Mutating an antibody Fv against nucleoid-associated protein DD384_02910

The target is nucleoid-associated protein DD384_02910, from the Terrabacteria group.

Target sequence: MNQMQQMLQQAQKMQRQLQKAHAELDTKEFTVEKAGLVTVVLTGDKKVKSISIDKDALNPDDAEMVQDTIIAAINEAIDQITEANNKIDEEITGRSGGLF

Starting Fv, with heavy (H:) and light (L:) chains each numbered sequentially: VH: DVQLQESGPSLVKPSQTLSLTCSVTGDSVTNGHWSWIRKFPGNRLEYMGYVSKSGIQYYNPSLKSRISITRDTSKNQYYLDLNSVTTEDTATYYCANEPMRYWGQGTLVTVSA VL: DIVLTQSPATLSVTPGNSVSLSCRASQSLGYDLHWYQQKSHESPRLLIKAAKFRLSGIPSRFSGSGSGTDFTLSINSVETEDFGMYFCQQTLNENQTFGGGTKLEIK

Computed backbone of the complex, before any changes:
Amino acid sequence: MNQMQQMLQQAQKMQRQLQKAHAELDTKEFTVEKAGLVTVVLTGDKKVKSISIDKDALNPDDAEMVQDTIIAAINEAIDQITEANNKIDEEITGRSGGLF
Amino acid sequence: DVQLQESGPSLVKPSQTLSLTCSVTGDSVTNGHWSWIRKFPGNRLEYMGYVSKSGIQYYNPSLKSRISITRDTSKNQYYLDLNSVTTEDTATYYCANEPMRYWGQGTLVTVSA
Amino acid sequence: DIVLTQSPATLSVTPGNSVSLSCRASQSLGYDLHWYQQKSHESPRLLIKAAKFRLSGIPSRFSGSGSGTDFTLSINSVETEDFGMYFCQQTLNENQTFGGGTKLEIK
């Protein structure tokens, strides 16, 4: 087996390791609670699984505040998911800043 | 109906590791964020960090190199480890859930030679 | 770190009178500000979350107001059980901080 073929095999192994690690992460839950009013749960594939709103904030006068809080909570969870994906890429490839 | 209780030594020598346990009843440590807070002499409160529902940790940057917060879901407990303590770490230590609706009673830890 | 400045440091009041406690933040918090009471030899007790939402079981004489950088905890007709320390806490980000506290004491 020549050096080019060995490099291709190592790249394919790395690709399989990345795919497995990201697939495992896709099912992991990321929970963010914001302001003591909103709890969001996302899965690692960045899908929203649930939103829970404190009953004391469920009135018309607080609607805009609740909406802003939900947005902030979801964006924070997405940031955590992104960081987790970047750490997987770094651990498997030895490179910072994600995969190219 | 959620109760938290701190346990551990009340006296720790400088340079040692301070280790505390929070025992939780009435809820699961896999349900929400579980934090450690300390109160220094003079009534100053410091947020130390948490372990999240999914087992992710956050640590106060001022403690980052010395602190570890872990949990044991089978015992429904979570833990504080603070390395290399000095007399400045003398404080009352509290465990609490997020958004800190429930607090333990607090345990005074004195760091003294 | 976000600095929370509580004033006054000590507030002396006769029971039956009303008081206001101030918490000012070094940057805008929106509504990510919470109020705690701590009596002697007790753990902190959450009174108000998200600047204005009183928790279940907290007497209606407690109310919170404000947003951004200026927050107020009001106690209408202070009762003898209300004396103790009051802290504000910000949770805008994970680097949470507390104010230095206001001691509410009998005049």

All structures and effects on binding described here are computed predictions, not laboratory measurements.

Design 1. L:Phe53Tyr adds a hydroxyl to a CDR-L2 ring that rests against target Leu37, Asp56, Ala57, Asp62 and Met65. The predicted effect on binding is neutral. Tyrosine keeps nearly the same packing and forms a hydrogen bond to target Asp62. That bond may only repay the cost of taking both polar groups away from water. The starting design remains the parent.

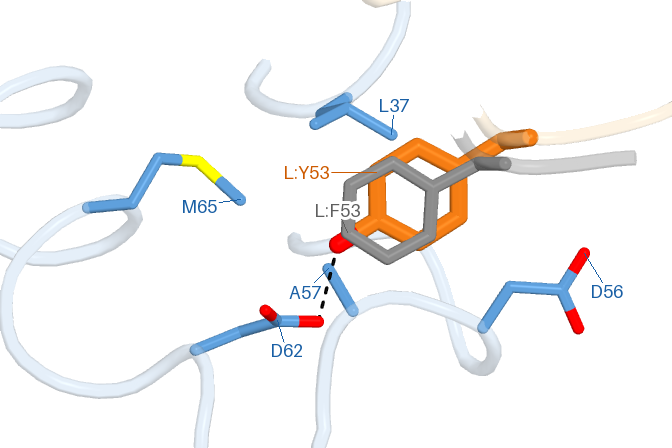
L:Phe53Tyr, with the old side chain in gray, the new one in orange, and target Leu37, Asp56, Ala57, Asp62 and Met65 in blue. Here and below, any dashes link polar atoms that lie close in one sampled model; the text follows the consensus of the predictions, so the two can differ.

Design 2. L:Glu94Met replaces a CDR-L3 carboxylate that lies close to the like charge of target Glu76. Taken on its own, the mutation appears binding-neutral in the model. Methionine lies against target Glu76 and Gln80, and elsewhere H:Ser54 gains a hydrogen bond to the backbone of target Glu29. Relieving the repulsion is apparently not enough to matter, and the parent is kept.

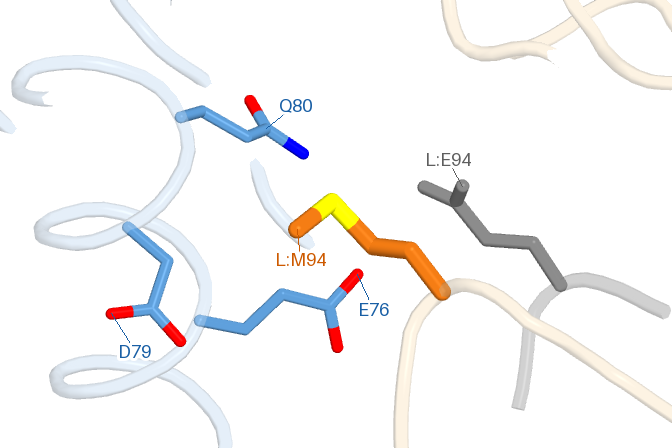
L:Glu94Met beside target Glu76, Asp79 and Gln80.

Design 3. L:Phe53Trp enlarges the CDR-L2 ring seated among target Leu37, Asp56, Ala57, Asp62 and Met65. Following this mutation, the complex shows impaired predicted binding. The model cannot place the variant reliably, so there are no new contacts to interpret. Since tyrosine fits here, a reasonable guess is that the fused indole rings are too bulky for the site. Phenylalanine stays.

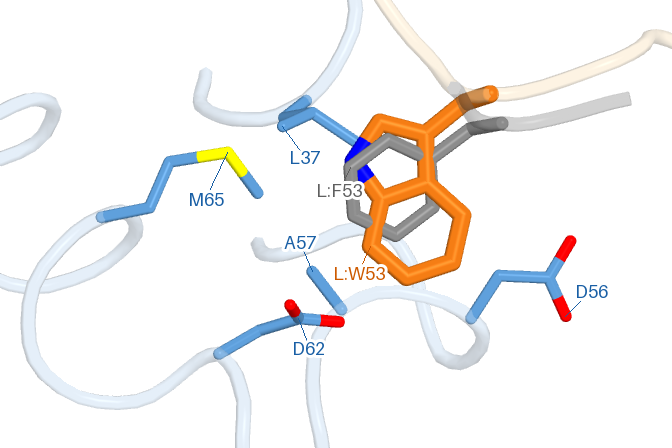
L:Phe53Trp among target Leu37, Asp56, Ala57, Asp62 and Met65.

Design 4. L:Ala50Arg puts a long, charged side chain in CDR-L2, where a methyl group meets target Ala35 and Leu37. The substitution reduces predicted affinity for the target. No dependable binding geometry emerges. Arginine probably finds too little room in this close, nonpolar contact, and burying its charge would be costly. The mutation is dropped.

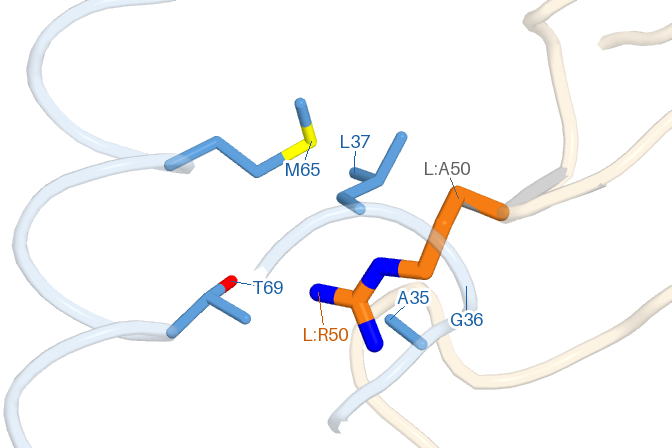
L:Ala50Arg laid onto the parent's pose, with target Ala35, Gly36, Leu37, Met65 and Thr69.

Design 5. H:Ile56Thr shortens a CDR-H2 side chain that leans on target Phe30 and makes it more polar. Set against the parent, the variant is predicted to be an equivalent binder. Threonine makes no persistent contact with the target, which suggests that the packing on Phe30 contributes little in this parent. Like isoleucine, threonine is beta-branched, so it may preserve the shape of the loop. The parent does not change.

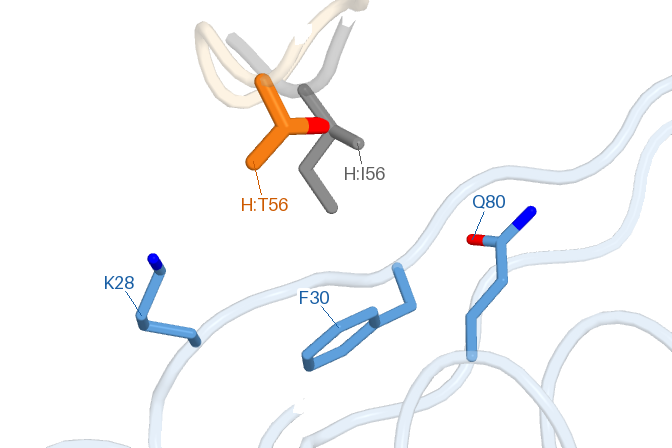
H:Ile56Thr with target Lys28, Phe30 and Gln80.

Design 6. H:His33Leu exchanges a polar CDR-H1 ring, which only grazes target Thr31, for an aliphatic side chain. The model says this strengthens the interface. Leucine settles against Thr31, on a target strand. Nearby, H:Asn31 now meets target Val41, while H:Ser54 packs against target Glu29 and hydrogen-bonds to its backbone. Leucine probably suits the threonine methyl group better and lets the heavy-chain loops sit closer to the strand. This design becomes the parent.

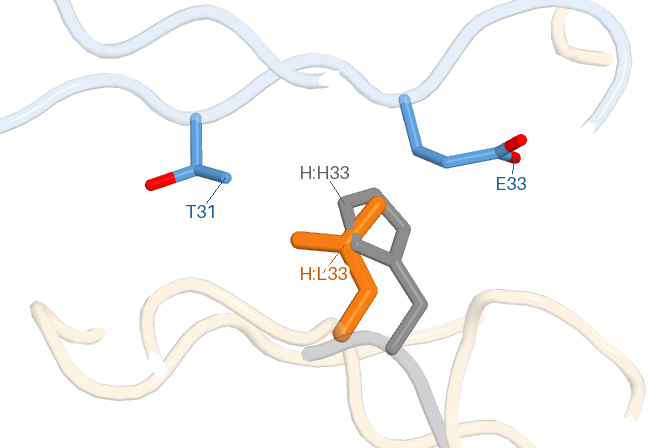
H:His33Leu next to target Thr31 and Glu33.

Design 7. L:Thr91Asp introduces a negative charge at a CDR-L3 position in slight contact with target Lys34 and Ala35. The computed effect on binding is negative. The placement of the variant is uncertain, so no salt bridge to the lysine can be claimed. The carboxylate may lose water without finding a partner, or be repelled by target Glu33. Threonine is retained.

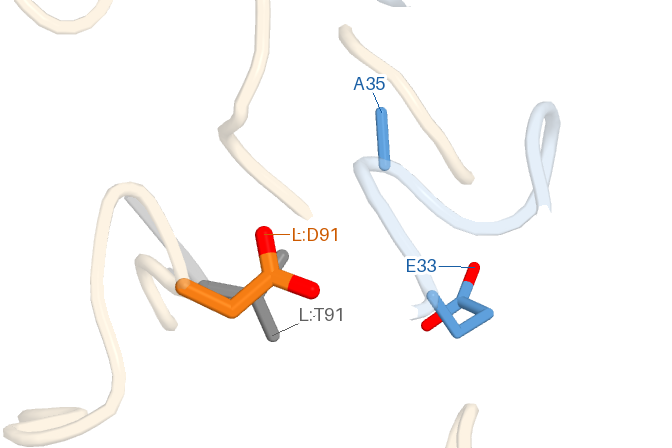
L:Thr91Asp with target Glu33 and Ala35.

Design 8. H:Ile56Ser places a small, unbranched polar residue where isoleucine touches target Phe30. Taken on its own, it appears to disfavor binding in the prediction. The model settles on no trustworthy arrangement. Lost packing alone is an unlikely explanation, because threonine gives that up without penalty. Beta-branching may help to hold CDR-H2 in shape, although the two mutations are made in different parents. Isoleucine stays.

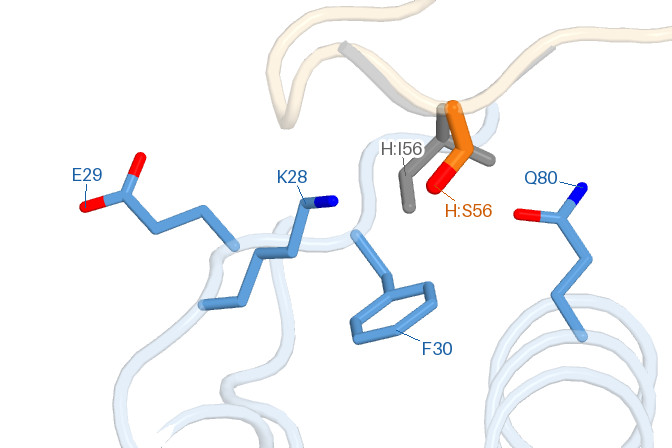
H:Ile56Ser laid onto the parent's pose, with target Lys28, Glu29, Phe30 and Gln80.

Design 9. L:Glu94Arg reverses the charge of the CDR-L3 glutamate, which in this parent sits near target Glu76 and hydrogen-bonds to Gln80. Following the mutation, the modelled complex shows improved binding. Arginine runs along target Gln80 and forms a salt bridge with Glu83, and L:Asp32 gains a salt bridge to target Lys34. Given the neutral result with methionine, the benefit likely comes from actively pairing with this acidic helix face, beyond just removing a repulsion. The new parent is H:His33Leu/L:Glu94Arg.

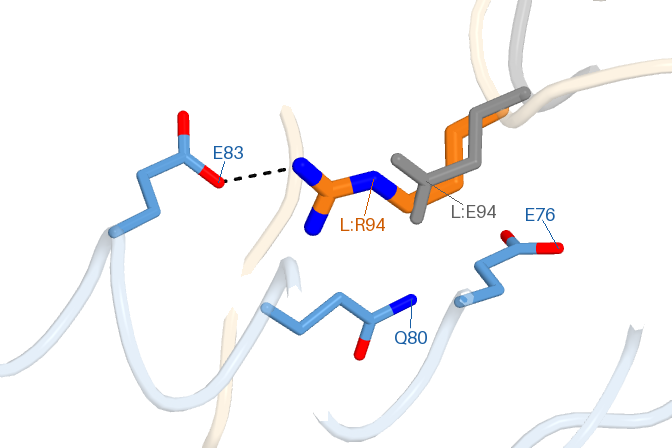
L:Glu94Arg beside target Glu76, Gln80 and Glu83.

Design 10. L:Phe53Tyr is now made in the new parent, where phenylalanine still contacts target Leu37, Asp56, Ala57, Asp62 and Met65. The substitution is neutral with respect to predicted affinity. The hydroxyl again bonds to target Asp62, while the contact with Ala57 drops away. The six-membered ring common to both residues seems to do the useful work. Tyrosine is not carried forward.

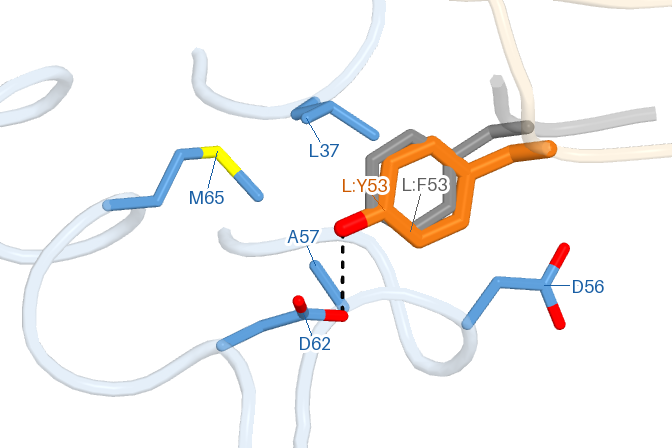
L:Phe53Tyr among target Leu37, Asp56, Ala57, Asp62 and Met65.

Design 11. L:Phe53Val swaps the same ring, which spans the patch from target Leu37 to Met65, for a short branched side chain. Compared with the parent, the variant is expected to be a weaker binder. Valine still reaches target Leu37 and Asp56 but loses Ala57, Asp62 and Met65. Together with the tyrosine and tryptophan results, this points to a preferred size, with valine too small and tryptophan too large. The parent is kept.

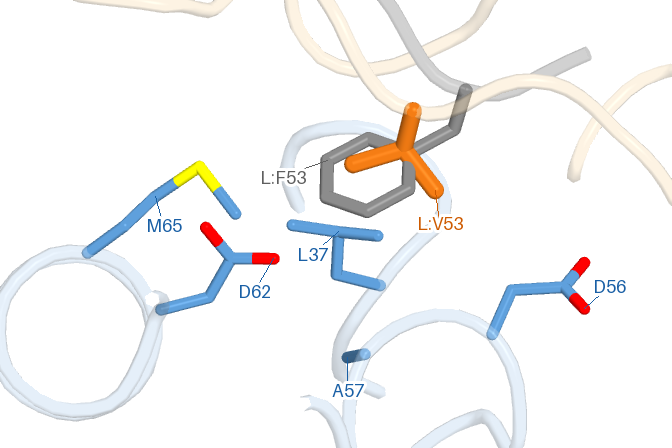
L:Phe53Val with target Leu37, Asp56, Ala57, Asp62 and Met65.

Design 12. L:Arg94Lys keeps the positive charge of a residue that lies along target Gln80 and pairs with Glu83. According to the model, it weakens the interface. Lysine preserves the salt bridge but not the Gln80 packing. Elsewhere, H:Asn31 leaves target Val41, and L:Asp32 loses its salt bridge to target Lys34. Charge alone seems insufficient, and the longer reach and flat guanidinium of arginine may supply the rest. Arginine stays.

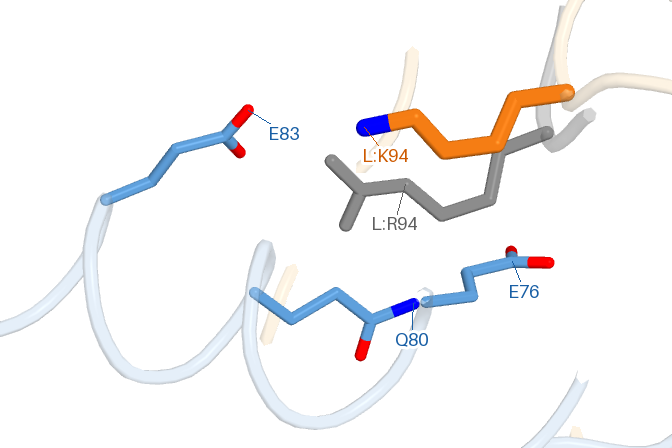
L:Arg94Lys beside target Glu76, Gln80 and Glu83.

Design 13. L:Asp32Gly removes the CDR-L1 side chain that forms the salt bridge with target Lys34. The effect on modelled binding is neutral. Glycine has no lasting contact with the target, and H:Asn31 again parts from target Val41. Neither interaction seems to contribute much, perhaps because, in the case of the salt bridge, water solvates the separate charges about as well. The parent keeps its aspartate.

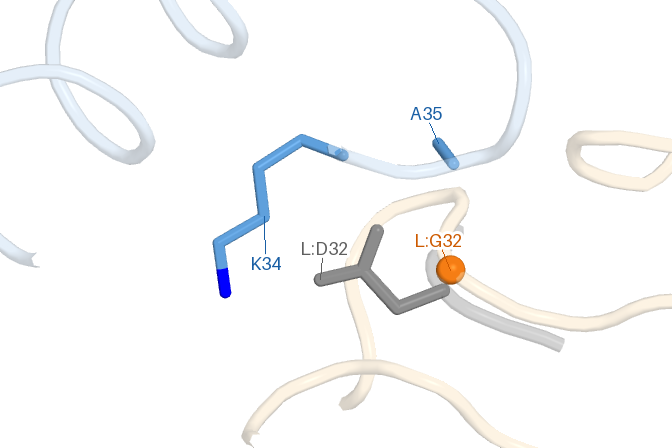
L:Asp32Gly next to target Lys34 and Ala35.

Design 14. H:Ser54Arg brings a large cation to CDR-H2, where serine hydrogen-bonds to the backbone of target Glu29. On its own, this mutation is predicted to disfavor binding strongly. The variant has no well-defined bound position, so the reason is conjecture. A short side chain bonded to backbone implies a close approach, which arginine may obstruct even with a glutamate nearby. The mutation is discarded.

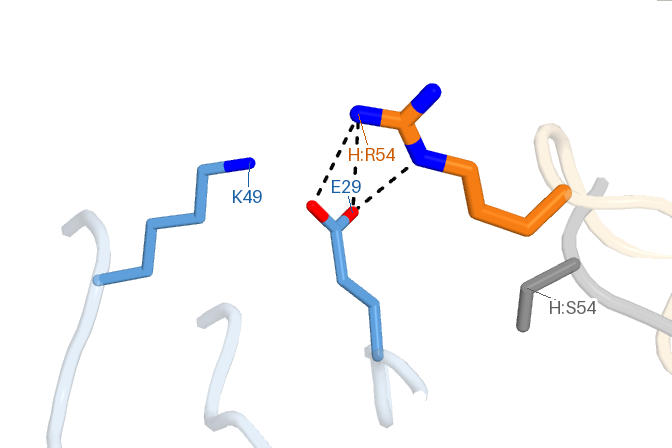
H:Ser54Arg with target Glu29 and Lys49.

Design 15. H:Pro99Gly removes a rigid CDR-H3 ring that rests on target Gly36. After this mutation, the complex shows improved computed binding. The glycine backbone hydrogen-bonds to target Glu33, and H:Leu33 gains both packing and a backbone hydrogen bond with that residue. H:Glu98 no longer sits near the like charge of Glu33. H:Ser54 regains its packing on target Glu29, while H:Asn31 loses target Val41. Glycine offers flexibility and an amide NH that proline lacks, which probably lets the loop fit the strand. This design becomes the parent.

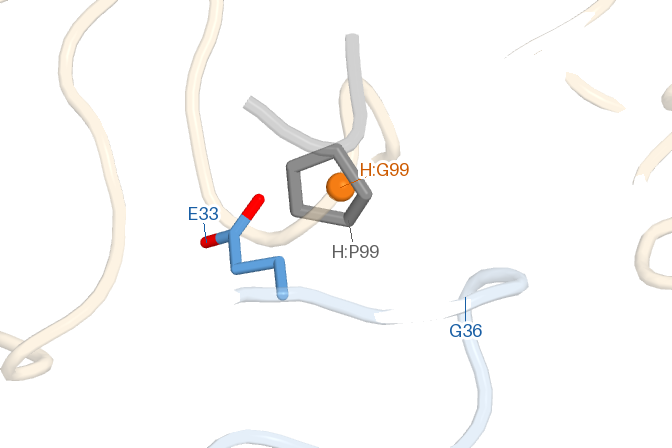
H:Pro99Gly next to target Glu33 and Gly36.

Design 16. H:Leu33Arg places a positive charge in CDR-H1, where leucine contacts target Thr31 and Glu33 and makes a backbone hydrogen bond to the latter. The model says it greatly weakens the interface. Arginine merely brushes target Thr31 and Val32, with no salt bridge to Glu33. H:Gly99 loses its hydrogen bond, and H:Glu98 again lies against target Glu33. Packing by H:Ser54 on target Glu29 and by L:Tyr31 on target Ala35 also goes, although L:Asp32 gains a bond to the Ala35 backbone. The long side chain likely disrupts the close fit along the strand. Leucine is retained.

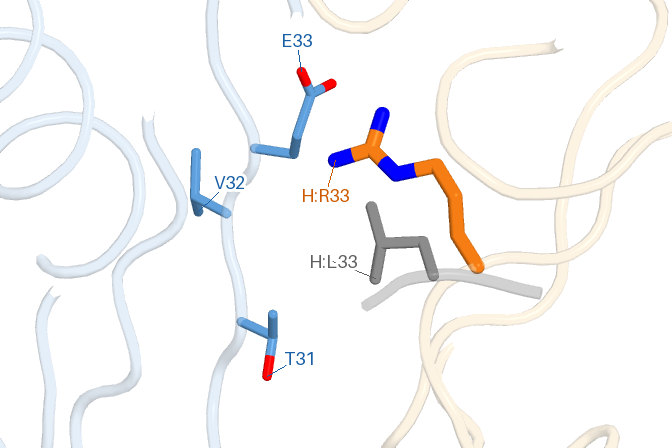
H:Leu33Arg with target Thr31, Val32 and Glu33.

The best design overall is H:His33Leu/H:Pro99Gly/L:Glu94Arg. It is predicted to bind far better than the starting design, and its interface is modelled with moderate confidence.

Final sequence: VH: DVQLQESGPSLVKPSQTLSLTCSVTGDSVTNGLWSWIRKFPGNRLEYMGYVSKSGIQYYNPSLKSRISITRDTSKNQYYLDLNSVTTEDTATYYCANEGMRYWGQGTLVTVSA VL: DIVLTQSPATLSVTPGNSVSLSCRASQSLGYDLHWYQQKSHESPRLLIKAAKFRLSGIPSRFSGSGSGTDFTLSINSVETEDFGMYFCQQTLNRNQTFGGGTKLEIK

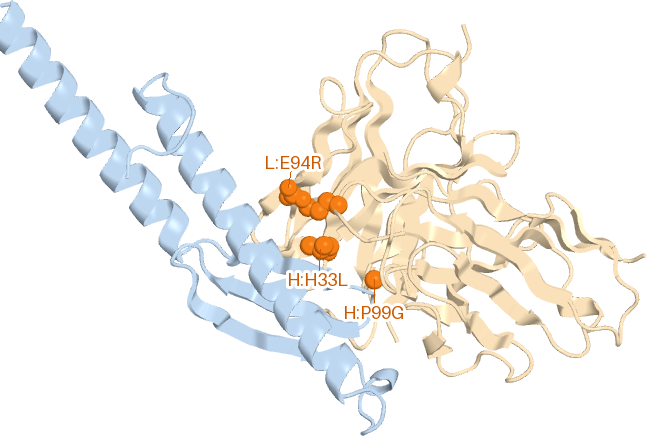
The whole final complex, with the target in pale blue, the binder in pale orange and the side chains that differ from the start as orange spheres.

Against this target, the predictions favor a heavy chain that fits closely along the strand from target Glu29 to Glu33. That means aliphatic leucine at H:33, small serine at H:54, and glycine at H:99, whose backbone can bond to the target. A beta-branched residue appears adequate at H:56, beside target Phe30.

On the light chain, they favor a small side chain at L:50 against target Ala35 and Leu37, phenylalanine or tyrosine at L:53 over target Leu37 and Met65, and arginine at L:94 to engage target Gln80 and Glu83. The L:Asp32 side chain appears dispensable. The final model also pairs L:Lys49 with target Asp54 and Asp56, and L:Lys52 with target Asp62, but no mutation tests these salt bridges.

The predictions argue against arginine at H:33, H:54 or L:50, aspartate at L:91, serine at H:56, tryptophan or valine at L:53, and lysine in place of L:Arg94. Although the site is rich in acidic residues, added positive charge seems to help only where the side chain has room to pack and reach a partner.